The target is an Hpt domain protein from Rosistilla.

Target sequence: MSELPKDDKPWIDRLGECTGNHHESMVAVAEGLVMELPDVSQRLRVAIAGGTPKEIERYGHTLKSCLKYVSSGDEVALAEEIERCGRESRVSDAVALYDQLQPTVQAWQDRVQQWLDRQ

Starting nanobody, numbered sequentially along its chain: DVQLVESGGGSVQAGGSLRLSCAASGKTDDIDTMGWFRQAPGKEREGVAAGFVGGTSTYYADSVKGRFTVSLDNAENTVYLQMNSLKPEDTALYYCAAADLLILRSLKPELWAYWGQGTQVTVSS

Co-folded model of the target and the binder:
């Protein structure tokens, strides 16, 4: 089970900085994240299983961009390395990176949804 | 800076179809969402459809759901709007728009950073 920091302030501050600190914009992006994270993660899994480097690069890039709204930590670096695996056609390297990253992606999806529920 | 160029507008009879295209160029790395708005004469600009760049999530205004389909070609930085079963009420200037935020359900024009010049769609009865 992936463990995110329990304090919401750092990631909410980051989301605010990314959105100009407008509450409506923060909610709109959070809604986008909870929609996009599961879709992109699933498509990345399919791309890795299918051995399609261009799609691995694409969905790794998108996952990285999504995660940067809430984090500057290791999950962003993992997504970046997966993107690089796609760019460099290193499909087998992406398998372990995805397995390492996926629980954290799910945890962020859940955390952002919990925050949204209180807005 | 980002430039958006629409194409594909034209005149068609009710029930017909058109496909709009919008190519993005410039500093496109930060664009997370692309979409379509429209403005009929004397009316406010309204959101039509949007999609996330790099993903497959889409959102549609109720008035076009089931008739219009938005799609993105990330390799070409191009968004498309397939418009089927067109009605005279769809007559408008259609704008391509882009946002450097993940904003799908917010079809509020003020949240969208970049705009094309528009392409006219005219649907005759």
């Amino acid at each position: 089970m992936s463990e995110l920091p329990k304090d919401d302030k750092p990631w909410i501050d980051r989301l605010g900085e990314c959105t100009g600190n407008h509450h409506e914009s923060m909610v709109a992006v959070a809604e986008g994240l909870v929609m996009e994270l599961p879709d992109v993660s699933q498509r990345l899994r399919v791309a890795i299983a299918g051995g399609t480097p261009k799609e691995i690069e694409r969905y790794g890039h998108t996952l990285k961009s999504c995660l940067k709204y809430v984090s500057s930590g290791d999950e962003v670096a993992l997504a970046e390395e997966i993107e690089r695996c796609g760019r460099e056609s290193r499909v087998s390297d992406a398998v372990a990176l995805y397995d390492q990253l996926q629980p954290t992606v799910q945890a962020w999806q859940d955390r952002v949804q919990q925050w949204l529920d209180r807005q | 800076d980002v430039q958006l160029v629409e194409s594909g507008g034209g005149s068609v009879q009710a029930g017909g179809s058109l496909r709009l295209s919008c190519a993005a160029s410039g500093k496109t790395d930060d664009i997370d969402t692309m979409g379509w708005f429209r403005q009929a004469p004397g009316k406010e600009r309204e959101g039509v459809a949007a999609g996330f760049v790099g993903g497959t999530s889409t959102y549609y205004a109720d008035s076009v759901k089931g008739r219009f389909t938005v799609s993105l070609d990330n390799a070409e930085n191009t968004v498309y709007l397939q418009m089927n079963s067109l009605k005279p009420e769809d007559t408008a200037l259609y704008y391509c728009a882009a946002a450097d935020l993940l904003i799908l359900r917010s079809l509020k024009p003020e949240l969208w950073a970049y705009w094309g010049q528009g392409t006219q769609v005219t649907v005759s009865s």

Every structure here is predicted, and every binding outcome is computed from those structures rather than measured.

What happens with F52K/K108H in the binder? F52, in CDR2, rests against target G32 and E36, while K108, in CDR3, forms a salt bridge with target E24. Predicted binding is much weaker than for the starting baseline. The model cannot place the binder reliably, so the cause is uncertain, though losing an aromatic surface or a charge pair could each be costly.

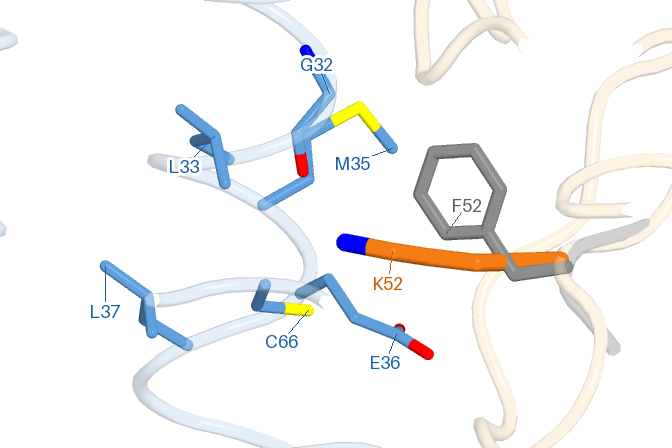
F52K is overlaid on the earlier pose near target G32 and E36, with the old side chain gray, the new one orange and target residues blue. Here and below, any dashes link polar atoms that lie close in one sampled model; the text counts only contacts that most of the models share.

How does F52Y/L101F fare? It alters the same CDR2 ring along with L101 in CDR3, which touches target T19 and V29. This design is a poorer predicted binder, with no dependable pose. Both side chains grow, so crowding is one possible cause.

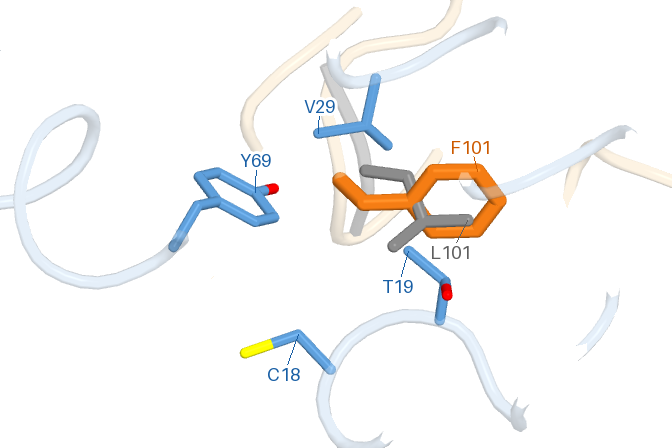
L101F is overlaid on the earlier pose beside target T19 and V29.

What about D32Q/F52I? Binder D32, in CDR1, hydrogen-bonds to target Y69, and F52 lies against target G32 and E36. Computed binding goes up, making this the baseline. Q32 keeps the hydrogen bond and also packs against Y69, while I52 retains contact with E36. The backbone at binder T56 and S57 gains hydrogen bonds to E36, and T56 reaches target Y59. A closer fit of either loop could explain the gain.

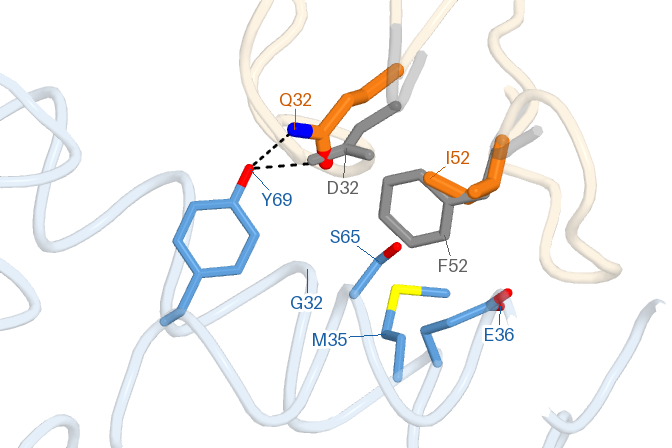
D32Q/F52I is shown with target G32, E36 and Y69.

What does L104Y do on its own? This CDR3 leucine sits against target M35. Predicted binding is stronger, and the mutation is carried forward. Y104 lies against target G32, although the two new CDR2 backbone bonds to target E36 disappear. Glycine leaves an open patch on a helix, which may suit a flat ring.

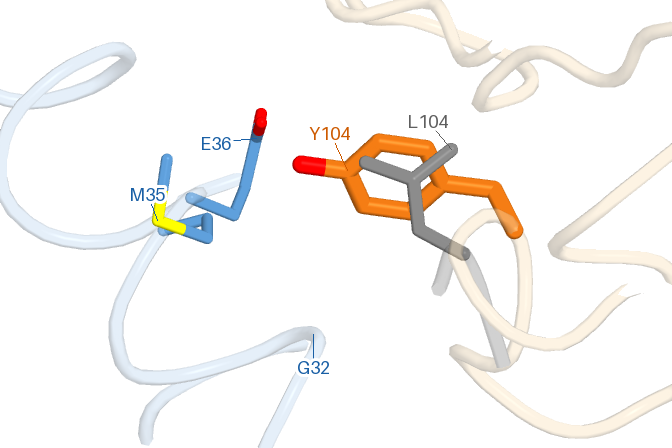
L104Y appears beside target G32, M35 and E36.

Where does L101D/Y104R lead? Binder L101 contacts target T19 and V29, and Y104 covers target G32. By the model, this design is far less likely to bind, and no reliable pose emerges. Both mutations put charge where uncharged side chains packed, so the cost of shedding water may be responsible.

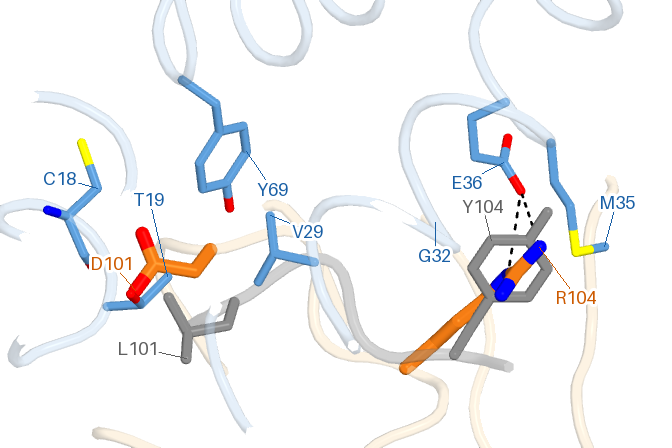
L101D/Y104R is drawn with target T19, V29, G32 and E36.

How does the model respond to T56G/L102F? In CDR2, T56 touches and hydrogen-bonds to target R43. In CDR3, L102 nestles among target G32, L33 and Y69, with a backbone hydrogen bond to Y69. Computed binding goes down sharply. G56 only grazes the target, while F102 reaches target E36 and C66 as well but lacks the backbone bond. Binder Q32 also stops packing against Y69. The wider contact apparently cannot offset the losses at Y69, R43 or both.

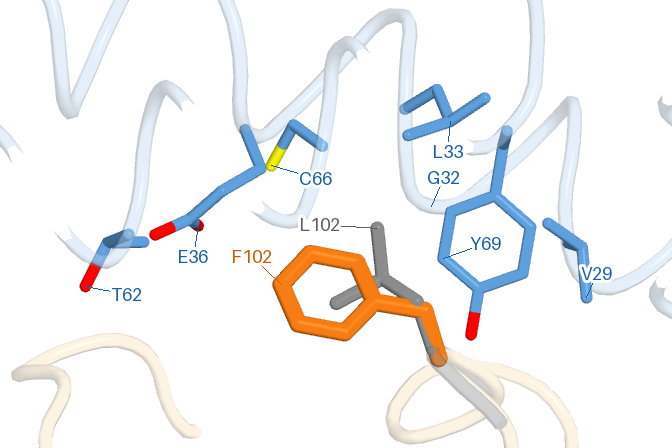
L102F sits among target G32, L33, E36, C66 and Y69.

What follows from R105K/L111F? These CDR3 residues touch target M35 and E24, respectively. The result is a much poorer predicted binder. K105 has no consistent contact, F111 meets target E24 and S25, and binder Y104 picks up M35. These modest shifts do not explain so large a drop.

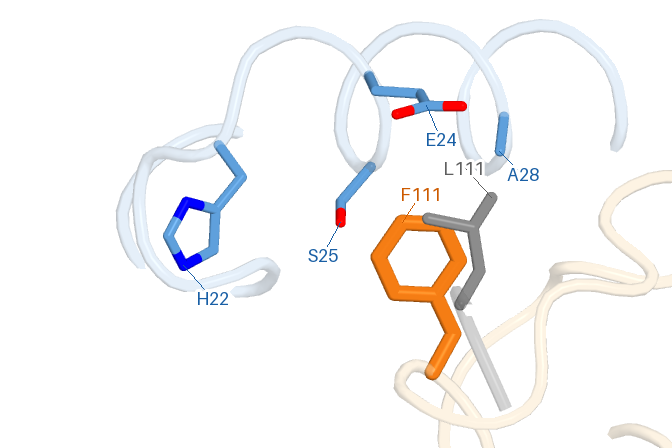
L111F is shown near target E24 and S25.

How does Q32N/L102Y compare with the baseline? Binder Q32 and L102 both touch and hydrogen-bond to target Y69, and L102 also contacts target G32 and L33. Predicted binding is far weaker, and the binder's placement becomes uncertain. The shorter asparagine may fall short of Y69, or tyrosine may be too bulky for the leucine's site.

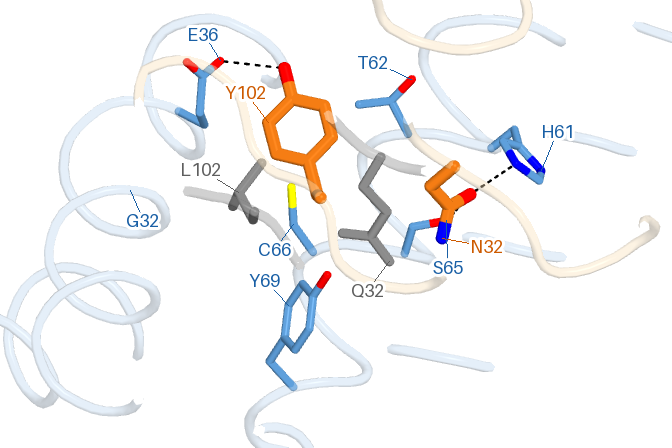
Q32N/L102Y appears with target G32, C66 and Y69.

What is the effect of I52L/T56W in CDR2? I52 leans on target E36, and T56 hydrogen-bonds to target R43. The model finds this design more likely to bind, so it becomes the baseline. L52 stays on E36, W56 spreads across target R43, R58 and Y59, and binder Y104 gains a hydrogen bond to E36. The benefit could come from the broad indole ring or from a better arrangement around E36.

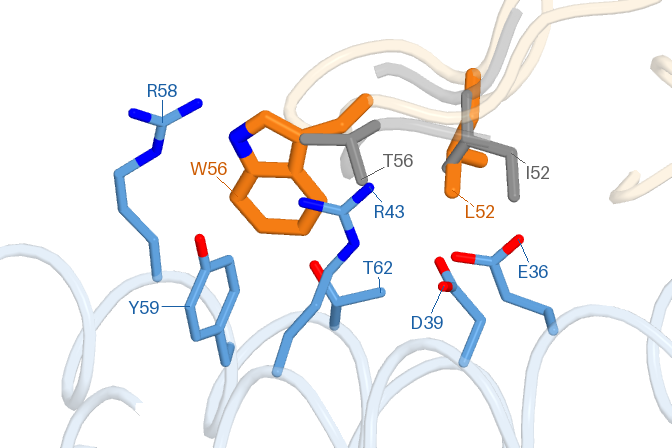
I52L/T56W is drawn beside target E36, R43, R58 and Y59.

What comes of L52R/Y104H? Both binder residues meet target E36, L52 by packing and Y104 by a hydrogen bond. Computed binding goes down. R52 does form a salt bridge with E36, and H104 keeps the hydrogen bond while touching target G32 and M35. However, binder Q32 loses its hold on target Y69, which may outweigh the new charge pair.

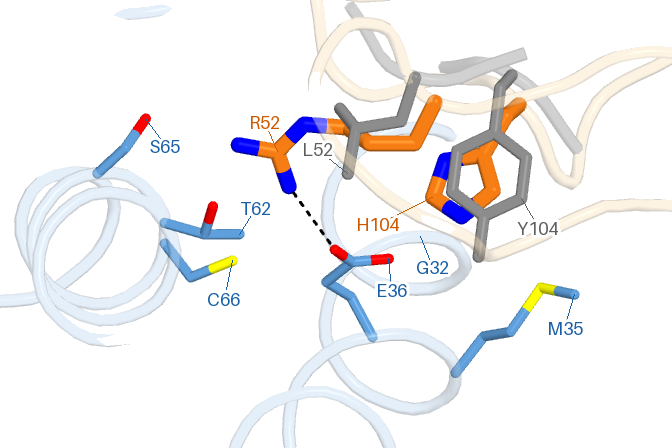
L52R/Y104H is shown with target G32, M35 and E36.

And W56G alone? The binder's tryptophan lies across target R43, R58 and Y59. Predicted binding is essentially unchanged, and the baseline keeps W56. G56 hardly reaches the two arginines, while binder S57 gains a hydrogen bond to target D39. Either the ring contributes little or that bond compensates. This also suggests that L102F was the more damaging half of T56G/L102F, though the baseline differed then.

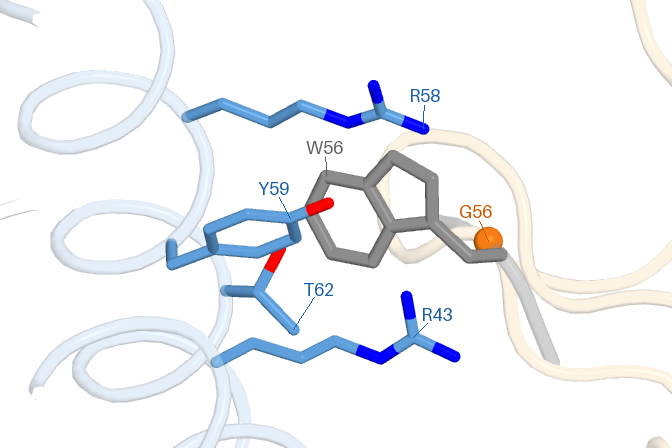
W56G appears near target R43, R58 and Y59.

How does Y104W/S106D turn out? In CDR3, Y104 hydrogen-bonds to target E36, and S106 only brushes target A28. This design is much less likely to bind, by the model. W104 loses the bond and makes only faint contact, while D106 packs against A28 but lies close to the negatively charged target E31. The missing hydroxyl and the charge repulsion are both plausible causes.

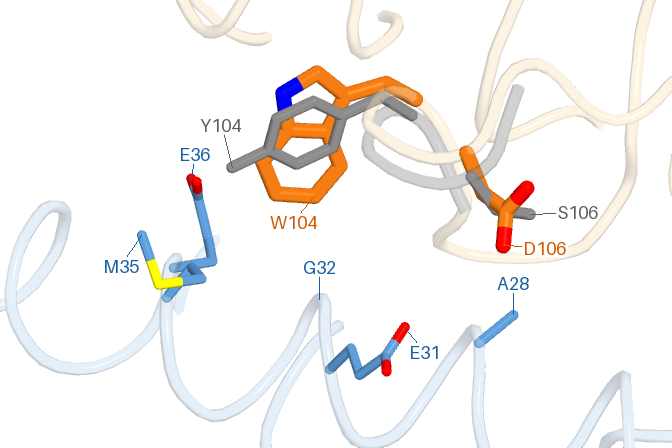
Y104W/S106D is drawn with target A28, E31, G32 and E36.

What does D100W/L101V change? Binder D100, in CDR3, scarcely meets target Y69, whereas L101 rests on target T19 and V29. Computed binding goes down steeply. W100 adds no firm contact, V101 touches only V29, and binder Q32 loses both its packing and its hydrogen bond with Y69. Valine may be too short, and tryptophan may disturb Q32.

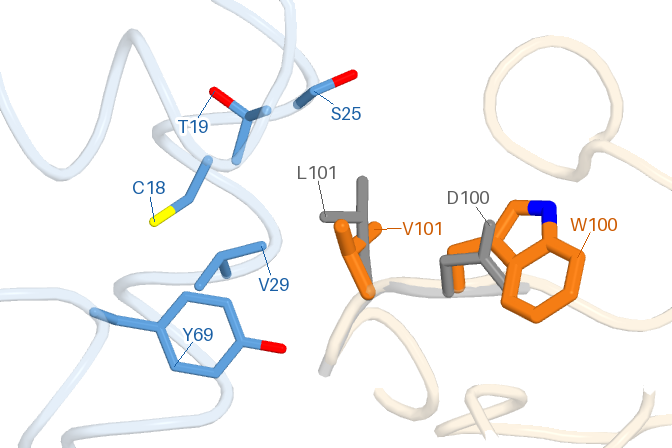
D100W/L101V is shown beside target T19, V29 and Y69.

What about W56T/R105A? Binder W56 covers target R43, R58 and Y59, and R105 touches target M35. This is a better predicted binder, and both mutations are kept. T56 regains its hydrogen bond to R43, and binder S57 bonds to target D39. A105 still touches M35, now joined by the binder's Y59 and Y104. Trimming the arginine may let the binder close around the methionine, although neither mutation is tested alone.

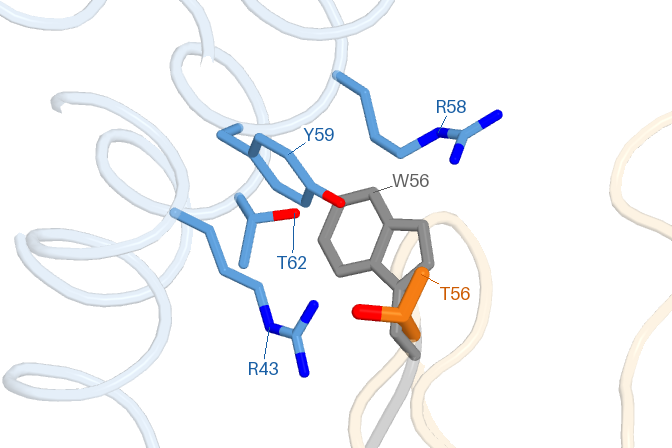
W56T appears with target R43, R58 and Y59.

How does I103Y/L111H fare? In CDR3, I103 packs against target A28 and V29, and L111 against target E24. Predicted binding is much weaker, so the baseline stands. With no trustworthy pose, one can only infer that tyrosine may overfill a small hydrophobic patch or that histidine packs less well than leucine.

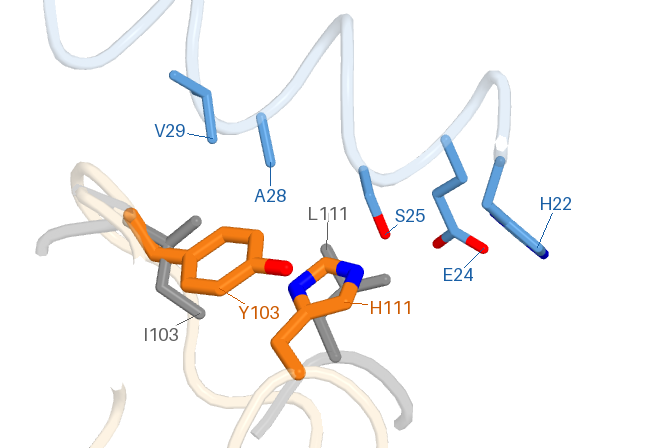
I103Y/L111H is drawn near target E24, A28 and V29.

The best design overall carries D32Q/F52L/L104Y/R105A, and its predicted binding is far stronger than that of the starting nanobody.

Final sequence: DVQLVESGGGSVQAGGSLRLSCAASGKTDDIQTMGWFRQAPGKEREGVAAGLVGGTSTYYADSVKGRFTVSLDNAENTVYLQMNSLKPEDTALYYCAAADLLIYASLKPELWAYWGQGTQVTVSS

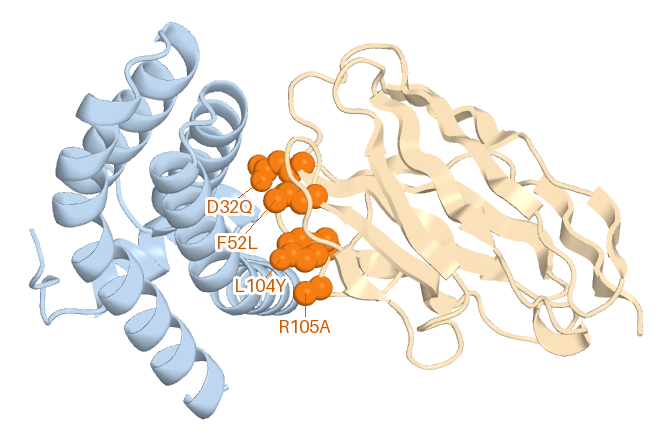
The final complex shows the target in pale blue and the binder in pale orange, with the side chains of D32Q/F52L/L104Y/R105A as orange spheres.

The predictions favor a binder that lays aliphatic CDR3 side chains on the target's helices: L101 on T19 and V29, L102 among G32, L33 and Y69, and I103 on A28 and V29. They also favor holding target Y69 with both binder Q32 and the L102 backbone. Around target M35 and E36, the preferred binder combination is leucine at 52, a small residue at 105 and tyrosine at 104, the only mutation whose predicted benefit is seen in isolation. Binder T56 and S57 supply hydrogen bonds to target R43, E36 and D39, though position 56 accepts very different sizes.

The model disfavors designs with aromatic rings at binder positions 101 to 103, a shorter or charged residue at 101, a positive charge at 52, or an acid near target E31. Each of these comes paired with another mutation, so the individual blame is tentative. Added contacts, even a salt bridge, do not improve predicted binding in any design where the hold on target Y69 slips.